The target is a Sel1 repeat family protein: MIDSSAYIDALAEAQSTTREDARVISLLEQACEEGDDRATYALAQCSRYGSFGYPLDTQKAHNLTKTLENSNIAEAIFNLARDYDIGHCVRADPKKAFALYMSAALLGDAESCAQVAQYFNRGEIVPLNRKIAKAWKARSKCDEKLIAPPYRRWLS

The starting minibinder is: MKKKLLTKAELRKELRDIFMSISTKSSEELYKEYDEIKERVENEEMRELAEKFRENLDYYIKAIN

Backbone model:
């Protein structure tokens, strides 16, 4: 995993009382170019919400998130799973959505655990199994070590 | 018998696929597949990931029995 110093600098700038939005974006873009998956996810979220003056562009947000499908950024994988689940920016594909929810759930994403539970309660993509659905639902309420995107801390 | 070693991304996918079949395979089949994947792990970081997966697998297999 690549650990770009530009990403750390972007976080510091974003939290500064004298922050310059363009500098936050420039540092995130540099870190993303260097291959830091945290920065790619931060830019995806900036595209999704129009943060720091970054153009609001949900298709770009989806495309950036898609590049993280095999990363350890659990929340990005959850967002991608939801895109396939509801057909946002991509044709709906519940089988792919379930696989992605499982990936994120195994990385500790609580919302993905809840979605996995729902799939076992519906029995469409996997055989119905209420016992395992109940176990996944219980796991969704134990918010353990989620891999939170770093820019979320500076959005609040 | 030598097997092709997994990348970290491939390891996560293989482990996920075991879990996706938890309601259609026996415990013995699931653990056999896990053991076969673990033989393809090359470093300590990936072993720690596989061990975490084993703990999760144990928890959910117990939940359905």
């Amino acid at each position: 995993m690549i650990d770009s110093s530009a990403y750390i600098d972007a976080l510091a700038e974003a939290q500064s009382t004298t922050r310059e939005d363009a500098r936050v974006i420039s540092l995130l873009e540099q870190a993303c170019e260097e291959g830091d998956d945290r920065a790619t996810y931060a830019l995806a979220q900036c595209s999704r919400y129009g943060s720091f003056g970054y153009p609001l562009d949900t298709q770009k947000a989806h495309n950036l998130t898609k590049t993280l499908e095999n990363s350890n950024i659990a929340e990005a994988i959850f967002n991608l799973a939801r895109d396939y689940d509801i057909g946002h920016c991509v044709r709906a594909d519940p089988k792919k959505a379930f696989a992605l929810y499982m990936s994120a759930a195994l990385l500790g994403d609580a919302e993905s655990c809840a979605q996995v539970a729902q799939y076992f309660n519906r029995g469409e993509i996997v055989p119905l199994n209420r016992k395992i659905a109940k176990a996944w639902k219980a796991r969704s309420k134990c918010d353990e070590k989620l891999i939170a995107p770093p820019y979320r801390r500076w959005l609040s | 018998m030598k097997k092709k070693l997994l990348t970290k991304a491939e390891l996560r996918k293989e482990l996920r696929d075991i879990f996706m079949s938890i309601s259609t395979k026996s415990s013995e089949e699931l653990y056999k597949e896990y053991d076969e994947i673990k033989e393809r792990v090359e470093n300590e970081e990936m072993r720690e990931l596989a061990e975490k997966f084993r703990e999760n697998l144990d928890y959910y297999i117990k939940a359905i029995n």

All structures and binding changes here come from a computational model that evaluates predicted interfaces; none is measured.

The first round makes p.Arg12Thr in helix 1 of the binder, where the arginine hydrogen-bonds to the backbone of target Asn70 and rests against Asn72. Applied to the starting design, our initial parent sequence, the mutation is predicted to disfavor binding and is dropped. The variant cannot be placed reliably on the target, though threonine is plausibly too short to reach the same loop.

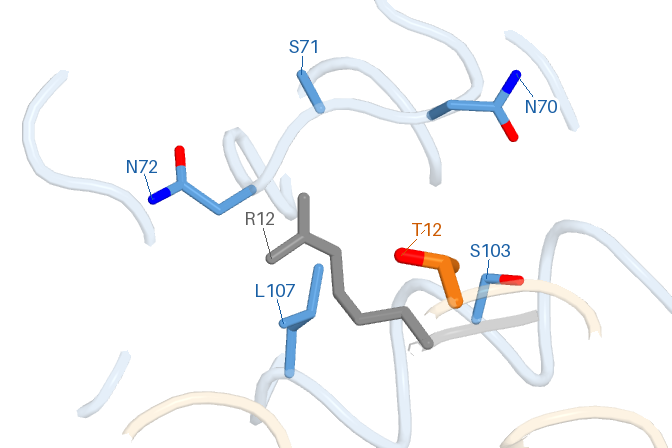
The p.Arg12Thr site, with the old side chain in gray, the new one in orange, and target residues including Asn70 and Asn72 in blue. These views use one predicted model apiece and draw its polar contacts as dashes; the text follows the consensus of the predictions, so the two can differ.

Next, p.Ser23His changes a binder loop residue that lies against target Asn129. For this variant, binding probably deteriorates, so serine stays. No dependable bound structure emerges, leaving it a guess that the imidazole ring needs more room than the site offers.

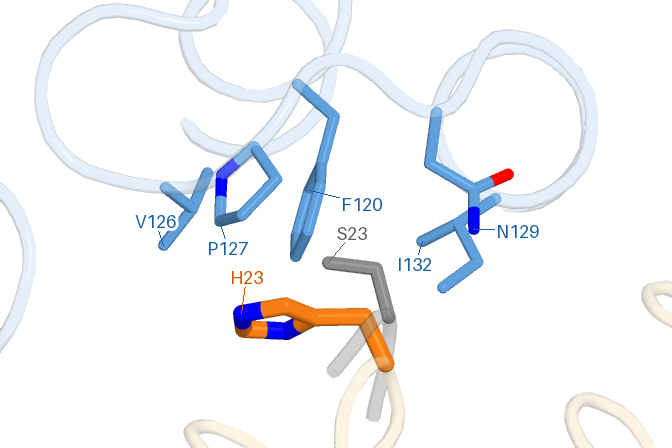
The p.Ser23His site with target Phe120, Pro127 and Asn129.

In binder helix 3, p.Asn56Gln lengthens a side chain that hydrogen-bonds to target Arg139. With it in place, the binder is predicted to outperform the parent sequence by a wide margin, and the variant becomes the new parent. Gln56 keeps the bond to Arg139 and adds one to the backbone of target Leu106, although binder Phe19 loses contact with target Trp136. The extra methylene likely lets the same amide group span both partners.

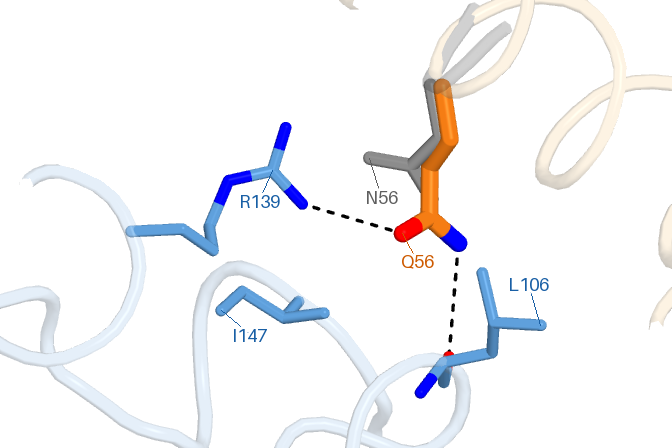
The p.Asn56Gln site with target Leu106, Arg139 and Ile147.

The following round pairs p.Ser23Leu with p.Tyr60Ala. Binder Ser23 now only grazes target Phe120, Pro127 and Asn129, while Tyr60, in helix 3, sits against target Ile132, Ala135 and Trp136. Together the mutations strongly disfavor predicted binding, and neither is kept. The variant's placement is uncertain. Stripping a large side chain from a hydrophobic patch could be costly, but that cost cannot be separated from the loop change.

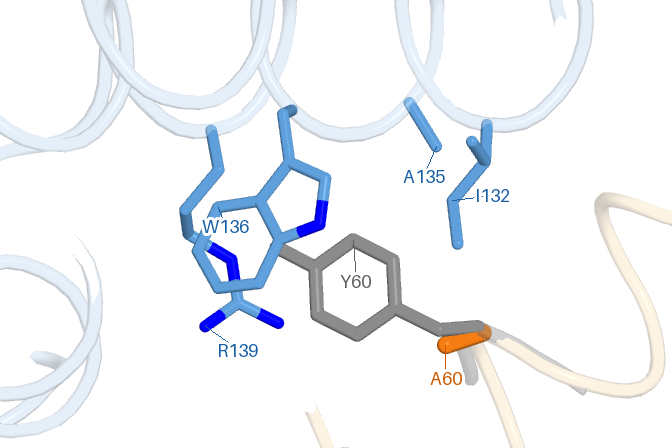
The p.Tyr60Ala site, with the variant overlaid on the earlier design's pose beside target Ile132, Ala135 and Trp136.

Taken alone, p.Ser23Glu puts a negative charge where the serine skirts target Phe120, Pro127 and Asn129. Binding probably deteriorates sharply, and the parent sequence stands. Again there is no trustworthy structure to inspect. A longer, strongly hydrated side chain may be hard to accommodate beside this partly nonpolar surface.

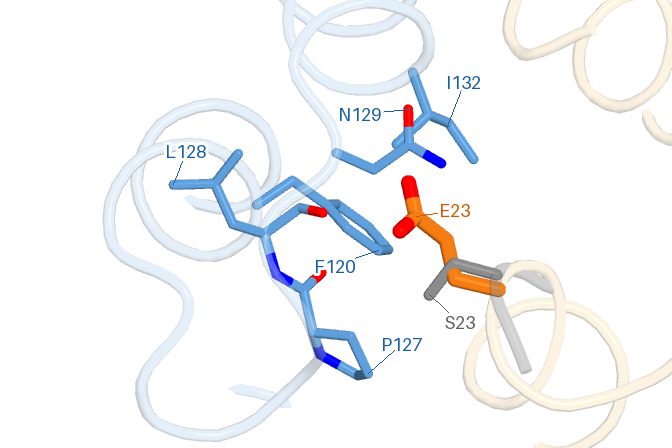
The p.Ser23Glu variant overlaid on the earlier design's pose, near target Phe120, Pro127 and Asn129.

Two conservative mutations come together in p.Arg12Lys and p.Ile64Leu. Binder Arg12 engages target Asn70 and Asn72, and Ile64, near the end of helix 3, touches target Ile132. With both in place, the binder is expected to fall far short of the parent sequence, which is retained. Leu64 still meets Ile132, while Lys12 hydrogen-bonds to Asn72 but gives up the Asn70 backbone. Lysine preserves charge without arginine's broad array of hydrogen-bond donors, which may matter here, although the leucine could also contribute.

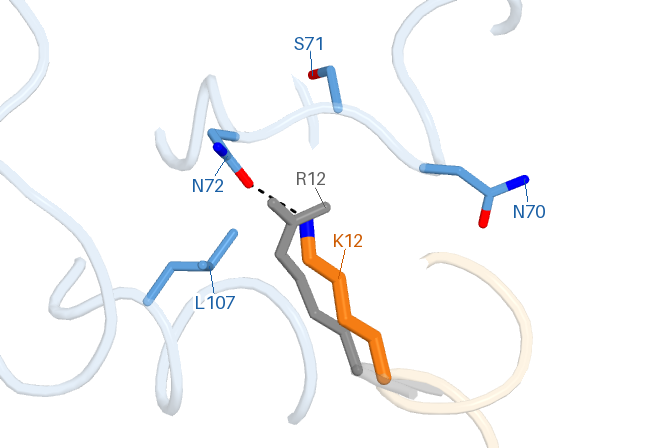
The p.Arg12Lys site with target Asn70, Ser71 and Asn72.

Another round combines p.Phe19Met and p.Asn65Ser. Phe19, in binder helix 1, leans on target Met102 and Leu106; the binder's terminal Asn65 has no consistent partner. Applied to the parent sequence, the pair is predicted to favor binding, and both are carried forward. Met19 keeps the old contacts and reaches target Trp136, while Ser65 brushes target Lys131. Binder Gln56 loses its bond to the Leu106 backbone. Flexible methionine may follow this hydrophobic surface better than a rigid ring, but neither mutation is tested alone.

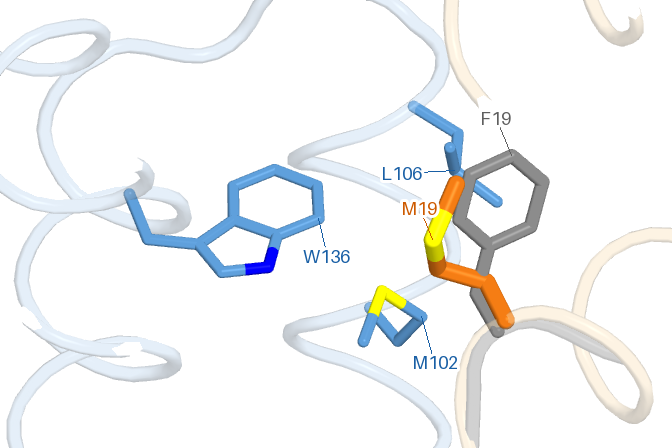
The p.Phe19Met site with target Met102, Leu106 and Trp136.

Binder helix 3 then receives p.Gln56Ser and p.Ala63Arg. In the current parent, Gln56 makes only glancing contact with target Leu106 and Ile147, as does Ala63 with target Lys131 and Ala135. For this variant, binding probably worsens greatly, and both mutations are discarded. Ser56 just reaches target Arg139 and Leu146, Arg63 settles on Ala135, and binder Leu49 picks up Ile147. Lost reach at position 56 could be responsible, as could new positive charge near the target's Lys131 and Arg139.

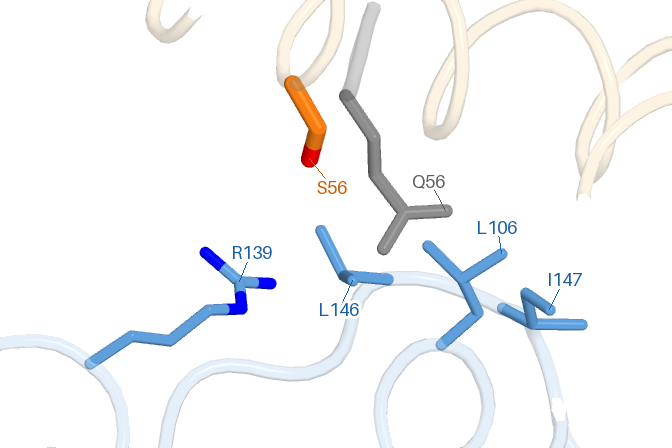
The p.Gln56Ser site with target Leu106, Arg139 and Leu146.

Back in the binder loop, p.Ser23Asp replaces a serine that lightly contacts target Phe120, Val126, Pro127 and Asn129. With aspartate there, the binder is predicted to underperform the parent sequence badly, so serine remains. Asp23 hydrogen-bonds to Asn129 and meets target Ile132, and binder Arg12 gains backbone bonds to target Asn70 and Ser71. However, binder Arg16 loses packing against target Ser103 and Leu106, and binder Met20 leaves target Ala99. A local gain may thus come at the expense of how helix 1 sits.

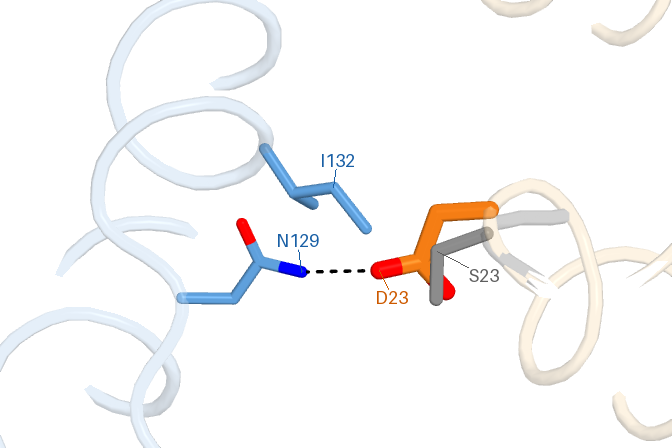
The p.Ser23Asp site with target Asn129 and Ile132, the old binder superimposed on the new pose.

The mutation p.Tyr59Trp enlarges a ring in binder helix 3 that only skims target Ala135 and Arg139. In the model it strongly disfavors binding, and it is not adopted. Trp59 actually lies more fully against both residues, so the contacts do not explain the result.

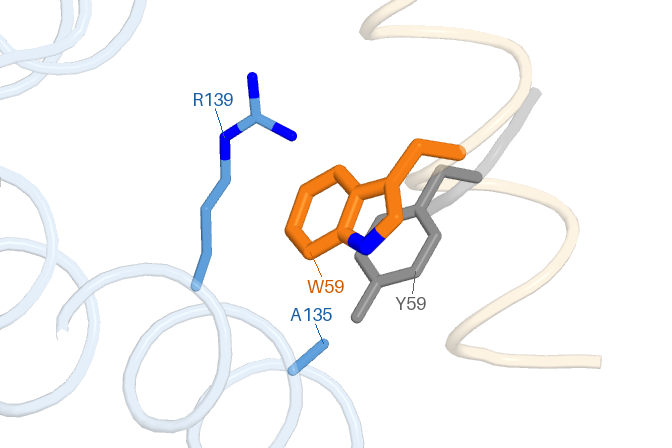
The p.Tyr59Trp site with target Ala135 and Arg139.

Next come p.Gln56Glu and p.Tyr59Phe, at binder positions loosely touching target Leu106 and Ile147, and target Ala135 and Arg139, respectively. Binding probably deteriorates, leaving the parent sequence unchanged. Glu56 forms a salt bridge with Arg139 and contacts Ile147, while Phe59 rests on Ala135. A salt bridge need not repay the cost of removing water from two charges, which is one possible explanation; the missing tyrosine hydroxyl is another.

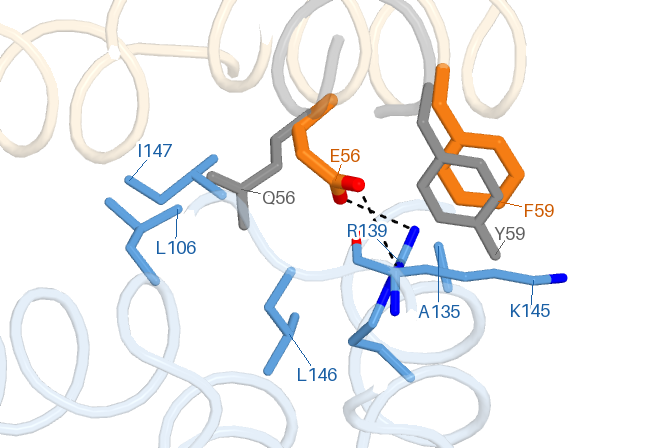
The p.Gln56Glu and p.Tyr59Phe sites with target Ala135, Arg139 and Ile147.

With p.Tyr60Met, a flexible chain replaces the binder ring covering target Ile132, Ala135 and Trp136. This binder is predicted to outperform the parent sequence and takes its place. Met60 retains Ala135 and Trp136, and the binder shifts on the target. Its Arg12 now nestles against target Asn70, its Met20 trades target Ala99 and Met102 for Phe120, and its Thr24 leaves target Pro127. Binder Glu45 also approaches the similarly charged target Asp37. Methionine may preserve hydrophobic coverage while allowing a better overall fit, despite that possible repulsion.

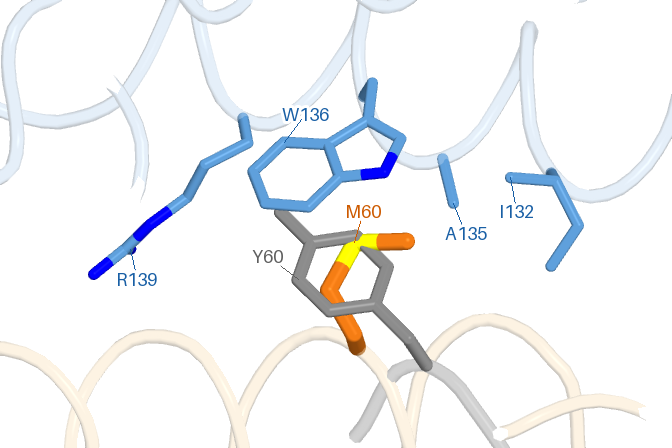
The p.Tyr60Met site with target Ile132, Ala135 and Trp136.

In this new arrangement, p.Arg12Tyr replaces a binder arginine that hydrogen-bonds to the target's Glu69 backbone, Asn70 and Ser103. Applied to the parent sequence, it heavily disfavors computed binding and is set aside. Tyr12 lies against target Leu107 instead, and the binder moves again: its Met20 returns from target Phe120 to Ala99 and Met102, and its Glu45 loses a backbone hydrogen bond to target Asn72. Hydrophobic contact apparently cannot replace the arginine's polar network.

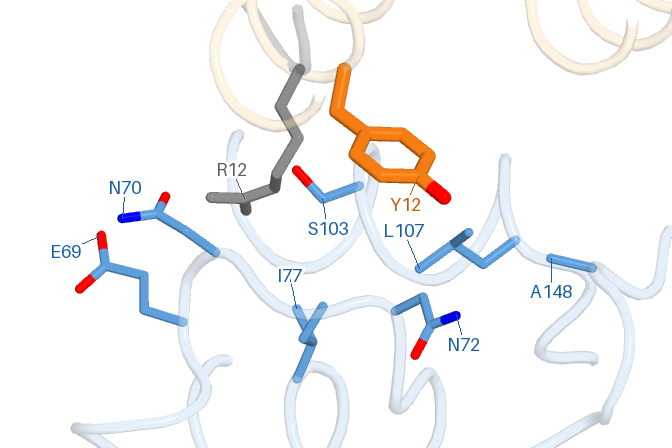
The p.Arg12Tyr site with target Glu69, Asn70, Ser103 and Leu107.

Further along binder helix 1, p.Met20Tyr alters a residue nestled among target Phe98, Phe120 and Val126. Binding probably persists about unchanged, and the parent keeps methionine. Tyr20 holds on to Phe98 and exchanges the other partners for target Met102. One set of nonpolar contacts seems to compensate for another, suggesting some freedom in side-chain shape.

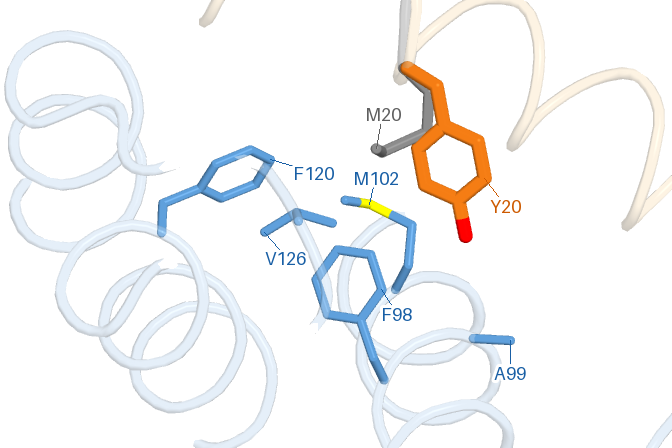
The p.Met20Tyr site with target Phe98, Met102, Phe120 and Val126.

The mutation p.Arg12Gln puts a neutral amide where the binder's arginine bonds to target Glu69, Asn70 and Ser103. With it in place, the binder is expected to underperform the parent sequence, so arginine stays. Gln12 only brushes target Asn70, Ser71 and Leu107. Binder Ala9 gains contact with Asn70, while binder Met20 and Glu45 change partners as they do with Tyr12. Being polar is apparently insufficient without arginine's reach and guanidinium group.

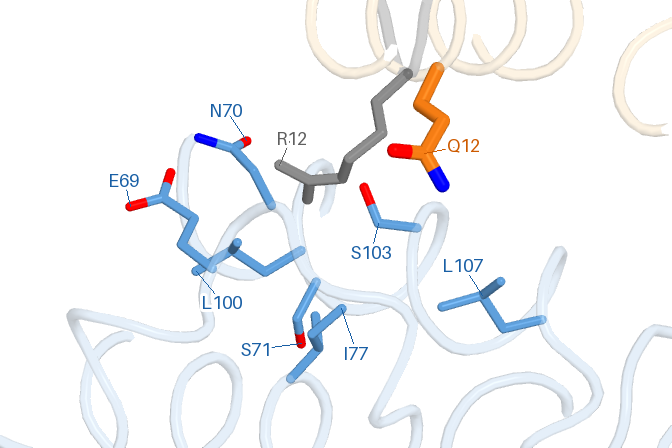
The p.Arg12Gln site with target Glu69, Asn70, Ser71 and Ser103.

Near the binder's C terminus, p.Ile64Val trims a residue that touches target Ile132 and makes a backbone hydrogen bond to target Lys131. The mutation is predicted to be roughly binding-neutral, and isoleucine is retained. Val64 preserves both interactions, although binder Ile22 loses contact with Ile132. The smaller branched side chain seems adequate here.

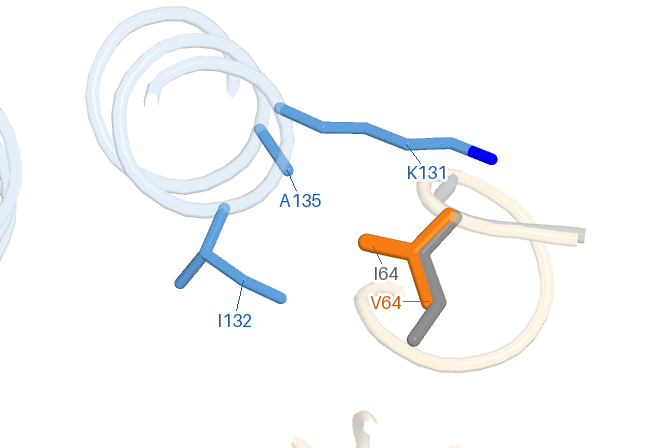
The p.Ile64Val site with target Lys131, Ile132 and Ala135.

The best design overall carries p.Phe19Met, p.Asn56Gln, p.Tyr60Met and p.Asn65Ser. Its interface is modelled with confidence, and it is predicted to bind far better than the starting design.

Its sequence is: MKKKLLTKAELRKELRDIMMSISTKSSEELYKEYDEIKERVENEEMRELAEKFREQLDYMIKAIS

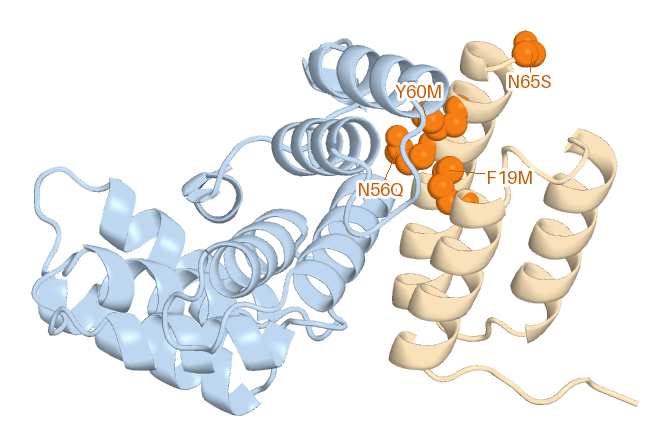
The whole final complex, with the target in pale blue, the binder in pale orange, and side chains that differ from the start as orange spheres.

Against this target, the predictions favor a hydrophobic face on helices 1 and 3, supported by long polar side chains. Binder Arg12 is preferred for reaching target Glu69, Asn70 and Ser103; threonine, tyrosine and glutamine all fare worse, as does lysine in a paired change. Binder Gln56, spanning target Leu106 and Arg139, gives the clearest gain from a single mutation. The binder's Arg16 bonds to target Ser103, and its Leu49, Lys52 and Phe53 cover target Leu106 and Leu107, though these positions are untested.

For the target's nonpolar surface around Met102, Leu106 and Trp136, the predictions favor flexible methionine at binder position 60 and possibly 19. Binder position 20 accepts methionine or tyrosine, and position 64 isoleucine or valine. They argue against bulkier or acidic replacements for binder Ser23 and against tryptophan at 59. With less certainty, because the mutations come in pairs, they also discourage alanine at 60 and serine or glutamate at 56.